# A nanobody against a Marinomonas LysR family regulator

The target is a LysR family transcriptional regulator from Marinomonas, possibly just one domain of it.

Target sequence: MLNNQHLNTFNTLVECKSFTLAAKELNLTQPAVTQHIQKLERELERLLVVRQGKSIEMTPEGEQLYGYIQKVMKEYRLFRKSWDELPSNDGRVDAA

Starting nanobody: EVQLVESGGGLVQAGGSLRLSCVASGIGANVDAMAWYRQPPGNERDWVATIVRGETNYADSVKGRFTVSRDNAKNTLYLQMNSLEPEDTATYYCWDIRQYIWGQGTLVTVSS

Backbone model:
Amino acid sequence: MLNNQHLNTFNTLVECKSFTLAAKELNLTQPAVTQHIQKLERELERLLVVRQGKSIEMTPEGEQLYGYIQKVMKEYRLFRKSWDELPSNDGRVDAA
Amino acid sequence: EVQLVESGGGLVQAGGSLRLSCVASGIGANVDAMAWYRQPPGNERDWVATIVRGETNYADSVKGRFTVSRDNAKNTLYLQMNSLEPEDTATYYCWDIRQYIWGQGTLVTVSS
């Protein structure tokens, strides 16, 4: 199973278009962000991002992964909303 | 659940200015890590700018003309657009990086 922290780092990097901003958002150093991306690329055996001058670009494989993460996060938000509306403690009503 | 509502779009003459707003509401809403995207008619969605706790990054096509700012007290993100060109015509969306949600968009039309 892919590391959730590394996937989050990748997603944040894509949204920021900047290693500096992604590091700031994640409270990581820039080398740590790079390391997370490299570990993810090694596990997937594909490059996910490339530098284009000052910009960050996704590879086609990176675009595919980003799209998948967006779908998973959408489904998770729907699941969490439904879950958070359940009664606590298997249907018991919590006394305040 | 956080909701994003963009506003401020409209018709503007080339060379003009417009300010868009994106209001974040709901439990846990904030504008600490946000982005602006735009979708020109018949085209794909393009990244415009990102702001993370006051630091910004801009697409080359808008750098020097567009400015992102925010008002944390109002949970509001702004996009000040100056020196508008017909190529800036698009539906503009705000995006919450942490919540993974889009607003509904606001249409900007720049006439020549």
């Amino acid at each position: 199973m892919l590391n959730n922290q590394h996937l989050n780092t990748f997603n944040t990097l894509v949204e920021c278009k900047s290693f500096t901003l992604a590091a700031k958002e994640l409270n990581l150093t820039q080398p740590a962000v790079t390391q997370h991306i490299q570990k993810l690329e090694r596990e997937l055996e594909r490059l996910l991002v490339v530098r284009q001058g000052k910009s960050i670009e996704m590879t086609p494989e990176g675009e595919q992964l980003y799209g998948y993460i967006q779908k998973v996060m959408k489904e998770y938000r729907l699941f969490r909303k439904s879950w958070d509306e359940l009664p606590s403690n298997d249907g018991r009503v919590d006394a305040a | 659940e956080v909701q994003l509502v963009e506003s401020g779009g409209g018709l503007v003459q080339a060379g003009g200015s417009l300010r868009l707003s994106c209001v974040a509401s709901g439990i846990g809403a904030n504008v600490d890590a946000m982005a602006w995207y735009r979708q020109p008619p018949g085209n794909e969605r393009d990244w415009v700018a990102t702001i993370v706790r006051g630091e910004t990054n801009y697409a080359d096509s808008v750098k020097g003309r567009f400015t992102v700012s925010r008002d944390n007290a109002k949970n509001t993100l702004y996009l000040q657009m100056n020196s508008l060109e017909p190529e800036d015509t698009a539906t503009y969306y705000c995006w919450d990086i942490r919540q993974y949600i889009w607003g509904q968009g606001t249409l900007v039309t720049v006439s020549s």

The site is mostly helical. It takes in the target's Asn8 to Cys16, a loop at Lys17 and Ser18, a helix carrying Leu21, Lys24 and Glu25, and a face running from Tyr66 to Lys81. Numbering is sequential along each chain and follows no antibody scheme.

All structures and binding effects here come from computation, with nothing measured. Each round makes one mutation in the working design, the best nanobody so far.

## Around target Lys24 and Glu25

The first round is Glu55Arg in CDR2, where the glutamate lies against target Lys24 and forms a salt bridge with it. The variant is predicted to perform far worse than the working design. It has no reliable pose, probably because an attractive charge pair becomes a repulsive one.

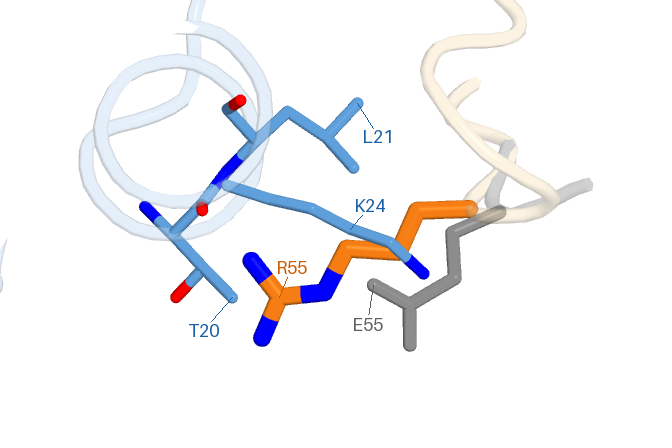
Glu55Arg overlaid on the earlier pose near target Thr20, Leu21 and Lys24, with the old side chain gray, the new one orange and the target blue. Throughout, dashed lines are the polar contacts of just the one model drawn; only those that persist from model to model count as bonds in the text.

Arg98Tyr changes a CDR3 arginine that rests on target Glu25 and pairs with its charge. Modelled binding is much looser. The complex cannot be placed with confidence, and either the lost charge or the rigid ring could be responsible.

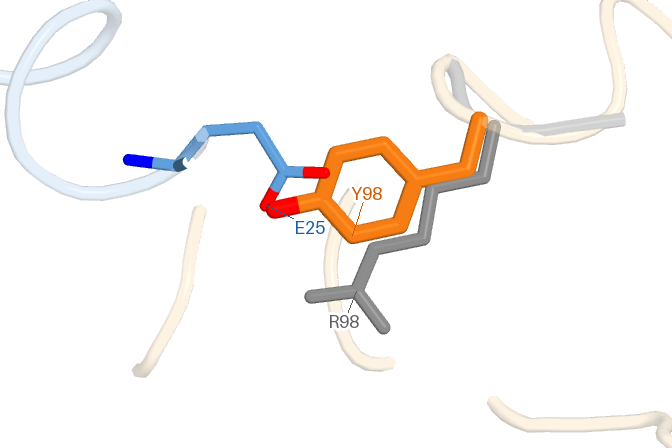
Arg98Tyr overlaid on the earlier pose, with target Glu25.

Back in CDR2, Arg53 leans on target Lys24 and hydrogen-bonds to its backbone. With Arg53Tyr installed, the nanobody is expected to be a far inferior binder. No dependable pose emerges, so the starting interface may need the arginine's contacts.

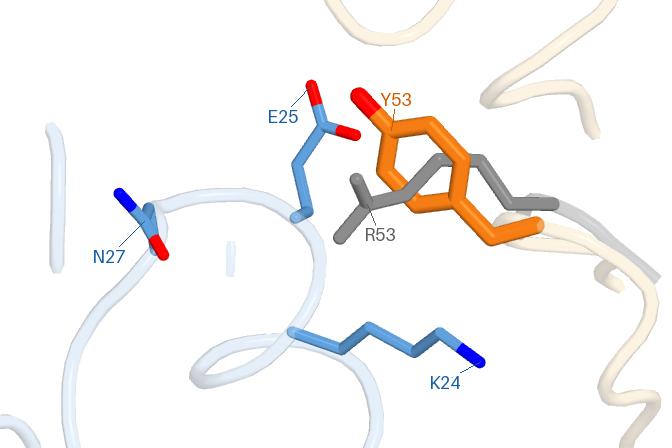
Arg53Tyr with target Lys24, Glu25 and Asn27.

Ala33Ser alters a CDR1 residue that only grazes target Glu25. This variant is predicted to outperform the working design, and takes its place. The serine hydrogen-bonds to Glu25, apparently supplying a polar partner for very little extra bulk.

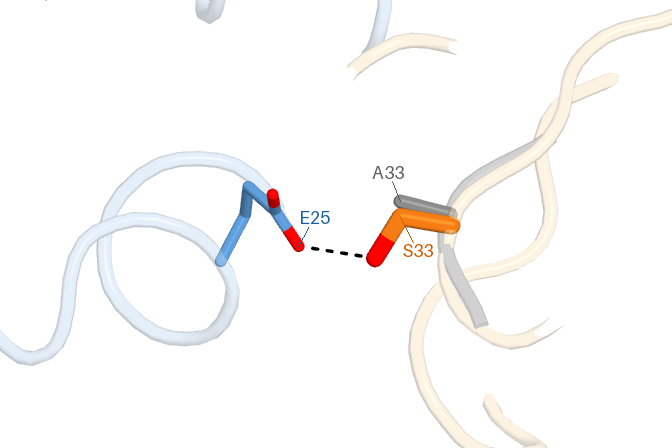
Ala33Ser with target Glu25.

Arg53Pro returns to the arginine that holds the backbone of target Lys24. Computed binding is much looser, and the pose is uncertain. Proline restricts the backbone and has no amide hydrogen, so it may distort CDR2.

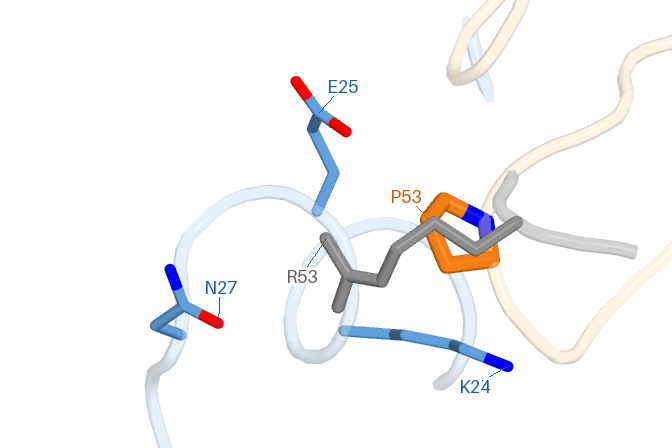
Arg53Pro overlaid on the earlier pose, with target Lys24, Glu25 and Asn27.

## CDR3 near target Arg77

The nanobody's Gln99 side chain just brushes target Arg77. With Gln99Glu, we get a predicted equivalent binder, and glutamine stays. The glutamate is equally peripheral, seemingly too distant to make a useful salt bridge.

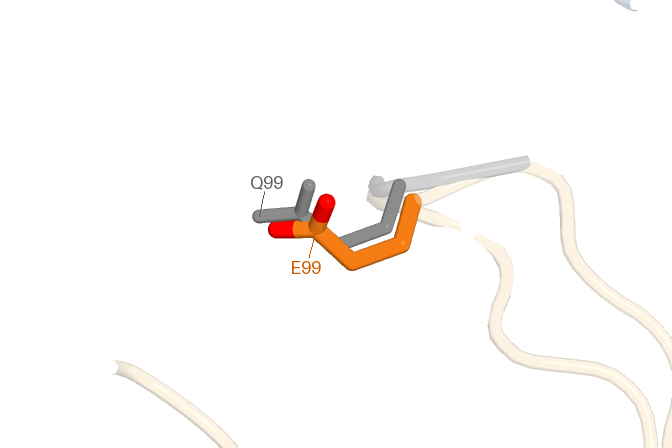
Gln99Glu, with no target residue close enough to draw.

## CDR2 and CDR1 along target Cys16 to Glu25

Asn57Tyr replaces a CDR2 asparagine that hydrogen-bonds to the backbone of target Cys16 and Lys17. The variant is predicted to fare far worse than the working design. Its placement is unreliable, and I suspect a long aromatic side chain cannot reproduce the amide's close fit to the main chain.

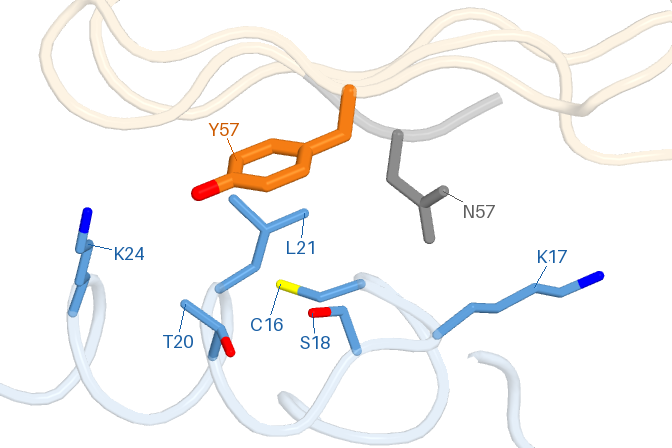
Asn57Tyr with target Cys16, Lys17, Ser18, Thr20, Leu21 and Lys24.

Val52Ile adds one carbon to a CDR2 residue nestled against target Leu21, Lys24 and Glu25. Modelled binding loosens sharply. There is no trustworthy pose to inspect, but such a response to so small a change suggests a snug fit.

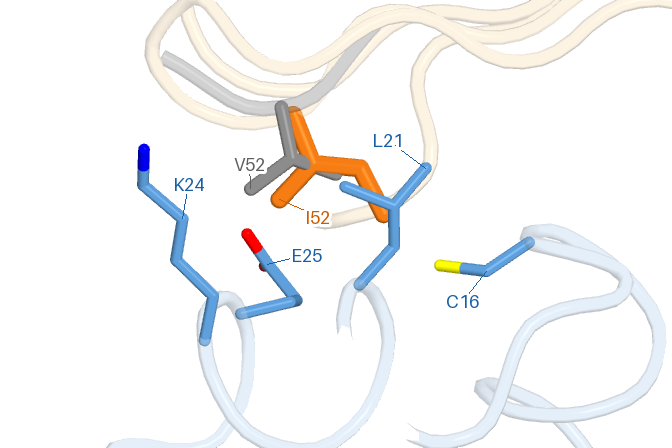
Val52Ile overlaid on the earlier pose, with target Cys16, Leu21, Lys24 and Glu25.

Arg53Asp reverses the charge of the CDR2 residue that touches target Lys24 and bonds to its backbone. The nanobody is expected to be an equivalent binder, so arginine remains. Aspartate keeps the side contact with Lys24 and loses the hydrogen bond, which implies that neither that bond nor the positive charge is essential here.

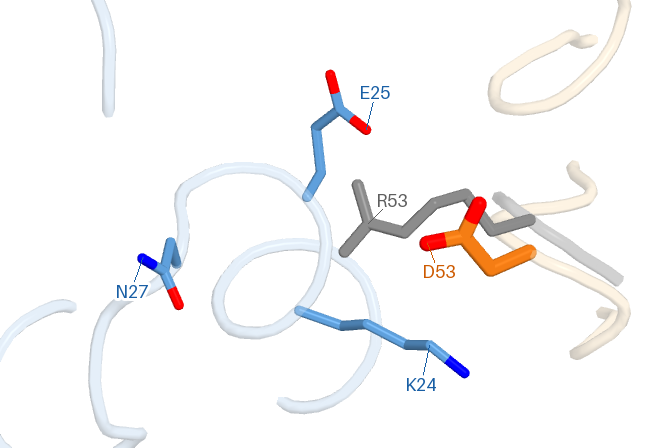
Arg53Asp with target Lys24, Glu25 and Asn27.

Ser33Lys swaps the CDR1 hydroxyl bonded to target Glu25 for a long, positive side chain. The variant is predicted to perform far worse, with no convincing pose. The charge looks suitable, but a spot that accommodates alanine and serine probably lacks room for lysine.

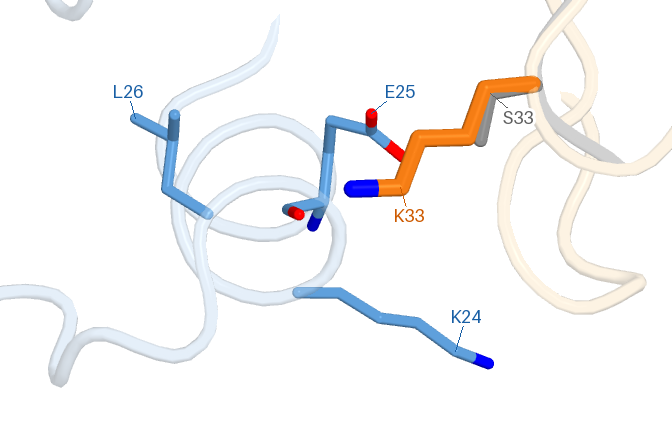
Ser33Lys overlaid on the earlier pose, with target Lys24, Glu25 and Leu26.

## CDR3 over target Glu15

Ile97Phe changes a CDR3 residue lying against target Glu15. Computed binding is tighter, and the mutation joins Ser33 in the working design. The ring reaches both Glu15 and Glu25 of the target, likely filling the space better. Nearby, the nanobody's Tyr100 gains contact with target Gln70 but loses its hydrogen bond to target Asn8, and its Arg98 no longer lies closely against Glu25.

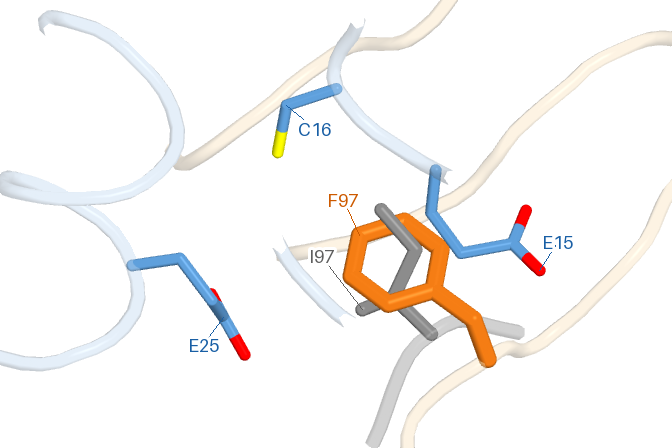
Ile97Phe with target Glu15, Cys16 and Glu25.

Also in CDR3, Trp95 covers target Glu15 and hydrogen-bonds to it. With Trp95Lys, the nanobody is a predicted superior binder, and this too is carried forward. Lysine still lies along Glu15, now forming a salt bridge, and hydrogen-bonds to target Tyr66 and Gln70. A flexible amine seems to suit this polar cluster better than an indole. In the framework, Tyr37 gains a hydrogen bond to target Tyr66 and Trp47 one to the Glu15 backbone, while the nanobody's Arg98 settles back against Glu25.

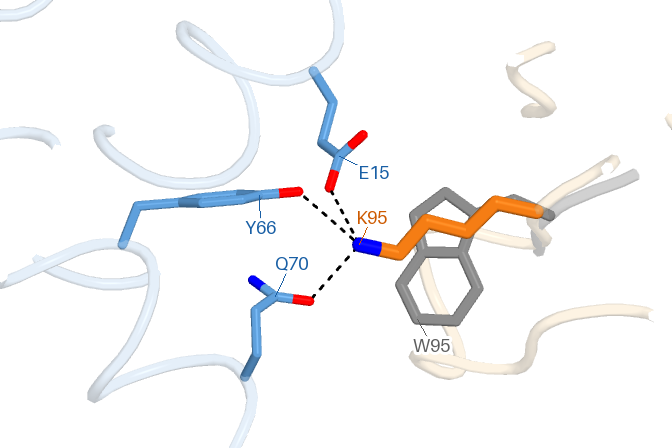
Trp95Lys with target Glu15, Tyr66 and Gln70.

## The arginines flanking target Glu25

The nanobody's Arg53 now has a salt bridge to target Glu25 as well as its Lys24 contacts. The Arg53Lys variant is predicted to perform on par with the working design and is not adopted. Lysine keeps the Lys24 contacts and trades the bridge for a hydrogen bond to target Asn27, while the nanobody's Thr50 and Glu55 lose some packing. The bridge appears dispensable.

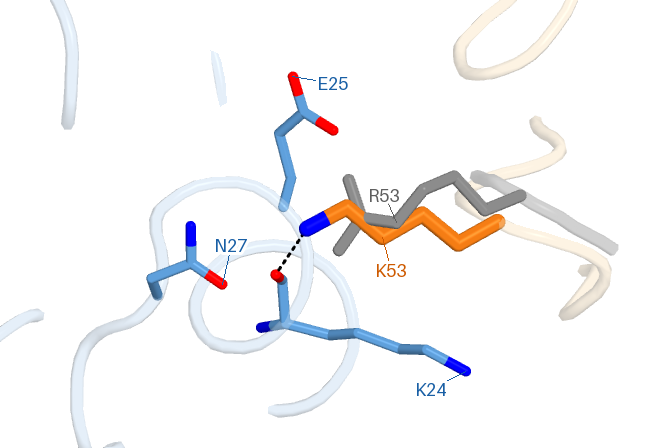
Arg53Lys with target Lys24, Glu25 and Asn27.

Arg98Ile removes the CDR3 charge that lies against and pairs with target Glu25. Modelled binding is equivalent, and arginine stays. Isoleucine keeps the packing without the salt bridge, so charge seems optional here. Tyrosine's earlier trouble may reflect its shape or the different design it was tried in.

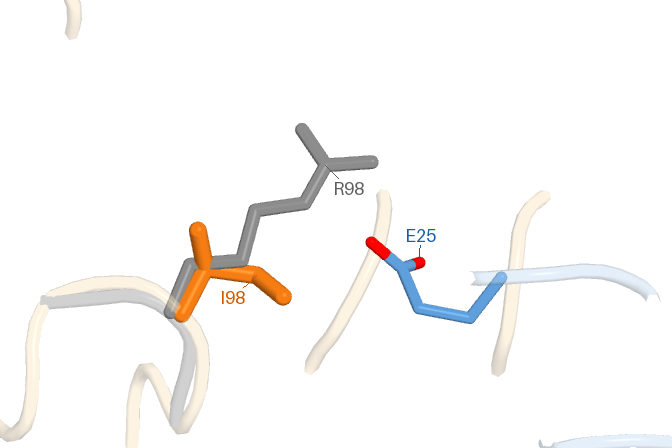
Arg98Ile with target Glu25.

## CDR2 around target Leu21

Thr50 in CDR2 hydrogen-bonds to the backbone of target Glu15 and fits against Glu15, Cys16 and Leu21. With Thr50Asn, the nanobody is expected to be a far inferior binder. The hydrogen bond survives but the packing goes, suggesting that threonine's branched shape and methyl group matter. The nanobody's Val52 also shifts from target Lys24 and Glu25 toward Cys16, and new contacts from its Phe97 do not compensate.

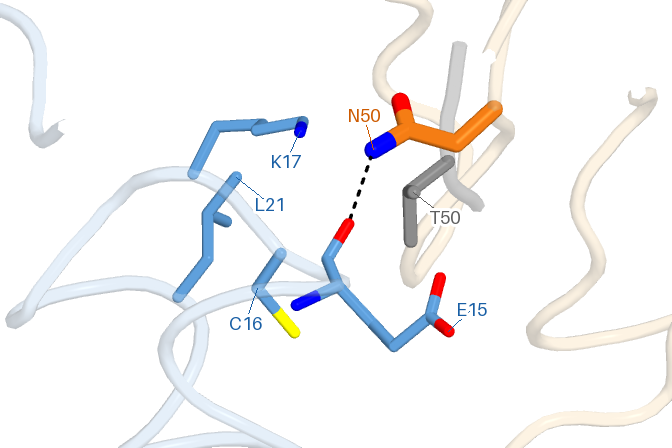
Thr50Asn with target Glu15, Cys16, Lys17 and Leu21.

Asn57Asp keeps the size of the CDR2 residue bonded to the backbone of target Cys16 and Lys17. The variant is predicted to perform worse than the working design, though less drastically than tyrosine did in its round. Aspartate loses those bonds and only skims the target, probably because it cannot donate hydrogen bonds to backbone carbonyls.

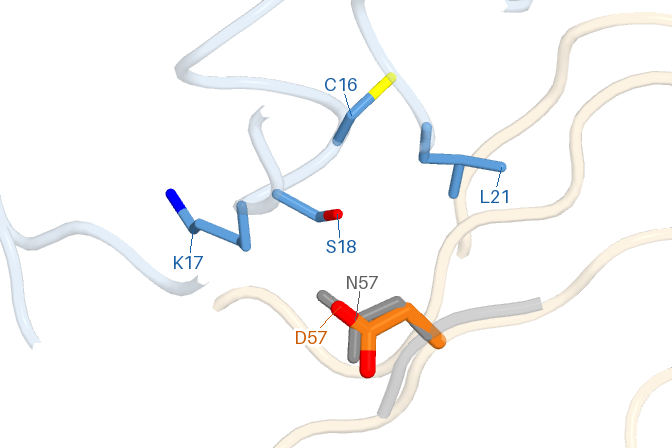
Asn57Asp with target Cys16, Lys17, Ser18 and Leu21.

Val52Pro revisits the valine seated against target Leu21, Lys24 and Glu25. Computed binding is much looser. Proline gives up those partners for target Cys16, and the nanobody's Tyr37, Trp47 and Thr50 lose contacts, although its Arg53 and Phe97 gain backbone hydrogen bonds. Taken with isoleucine, this suggests valine's exact shape helps seat the interface.

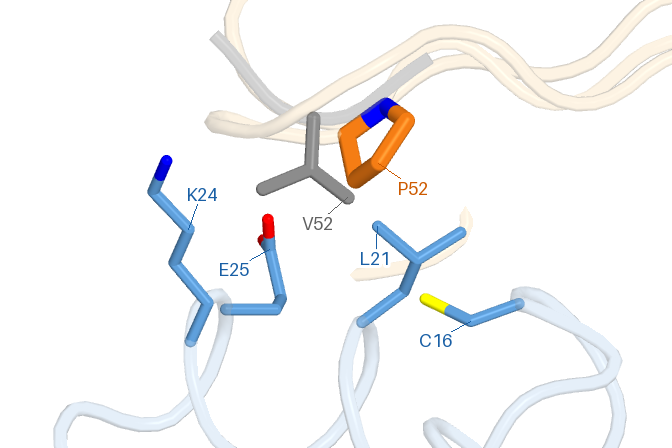
Val52Pro with target Cys16, Leu21, Lys24 and Glu25.

## CDR2 and CDR3 beside target Glu25

Arg53Tyr comes up again, now with Ser33, Lys95 and Phe97 present and the arginine engaging target Lys24 and Glu25. The nanobody is a predicted equivalent binder, and arginine is retained. Tyrosine makes only glancing contact with those residues, and the nanobody's Glu55 loses its packing against Lys24. The contacts do not explain the contrast with the earlier round, but better anchoring elsewhere may make this position more forgiving.

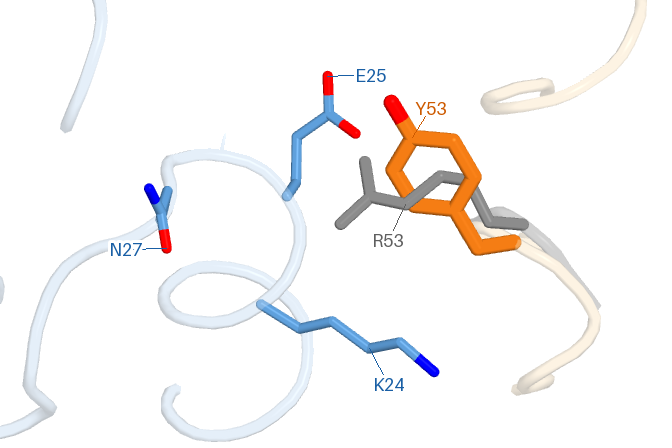
Arg53Tyr with target Lys24, Glu25 and Asn27.

Phe97Glu replaces the CDR3 ring lying between target Glu15 and Glu25. The variant is predicted to perform far worse than the working design. No credible pose results, most likely because a carboxylate sacrifices packing and repels both glutamates.

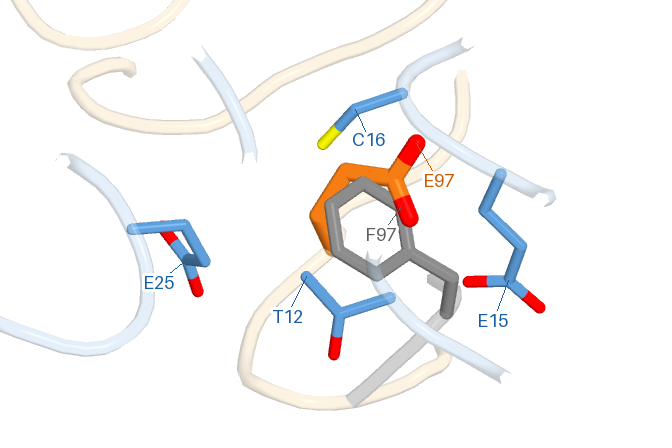
Phe97Glu overlaid with target Thr12, Glu15, Cys16 and Glu25.

## What this target wants from a binder

The best design carries Ala33Ser, Ile97Phe and Trp95Lys. It is predicted to bind far better than the starting nanobody, and its interface is modelled with confidence.

Final nanobody: EVQLVESGGGLVQAGGSLRLSCVASGIGANVDSMAWYRQPPGNERDWVATIVRGETNYADSVKGRFTVSRDNAKNTLYLQMNSLEPEDTATYYCKDFRQYIWGQGTLVTVSS

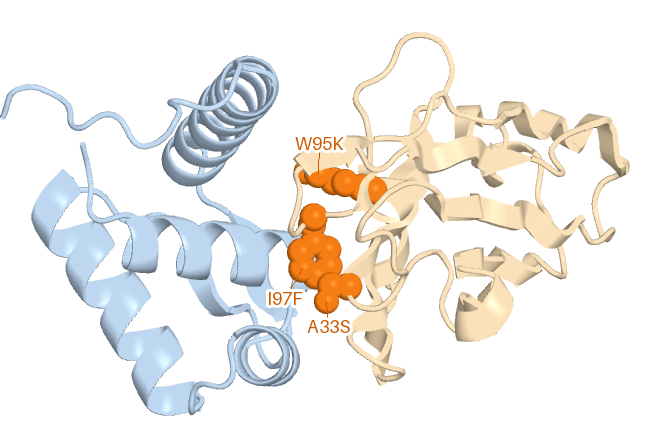
The final complex, with the target pale blue, the nanobody pale orange and the changed side chains as orange spheres.

The predictions favor a binder built around the target's Glu15 and Glu25. On the nanobody, that means a lysine at 95 to reach Glu15 and the neighboring Tyr66 and Gln70, an aromatic ring at 97 to span the glutamates, and a small hydroxyl at 33 for Glu25.

In CDR2 they favor a precise fit: Thr50 and Val52 against target Leu21, a hydrogen-bond donor like Asn57 for the target's backbone, and acidic Glu55 opposite target Lys24. The nanobody's Tyr37, Trp47, Tyr100 and Ile101 also contribute contacts, but are never varied.

Nanobody positions 53, 98 and 99 allow some latitude, though this can depend on the surrounding design. The changes predicted to hurt include extra bulk at 33, 52 or 57, proline at 52 or 53, asparagine at 50, aspartate at 57, and a charge at 55 or 97 that matches the target charge opposite it.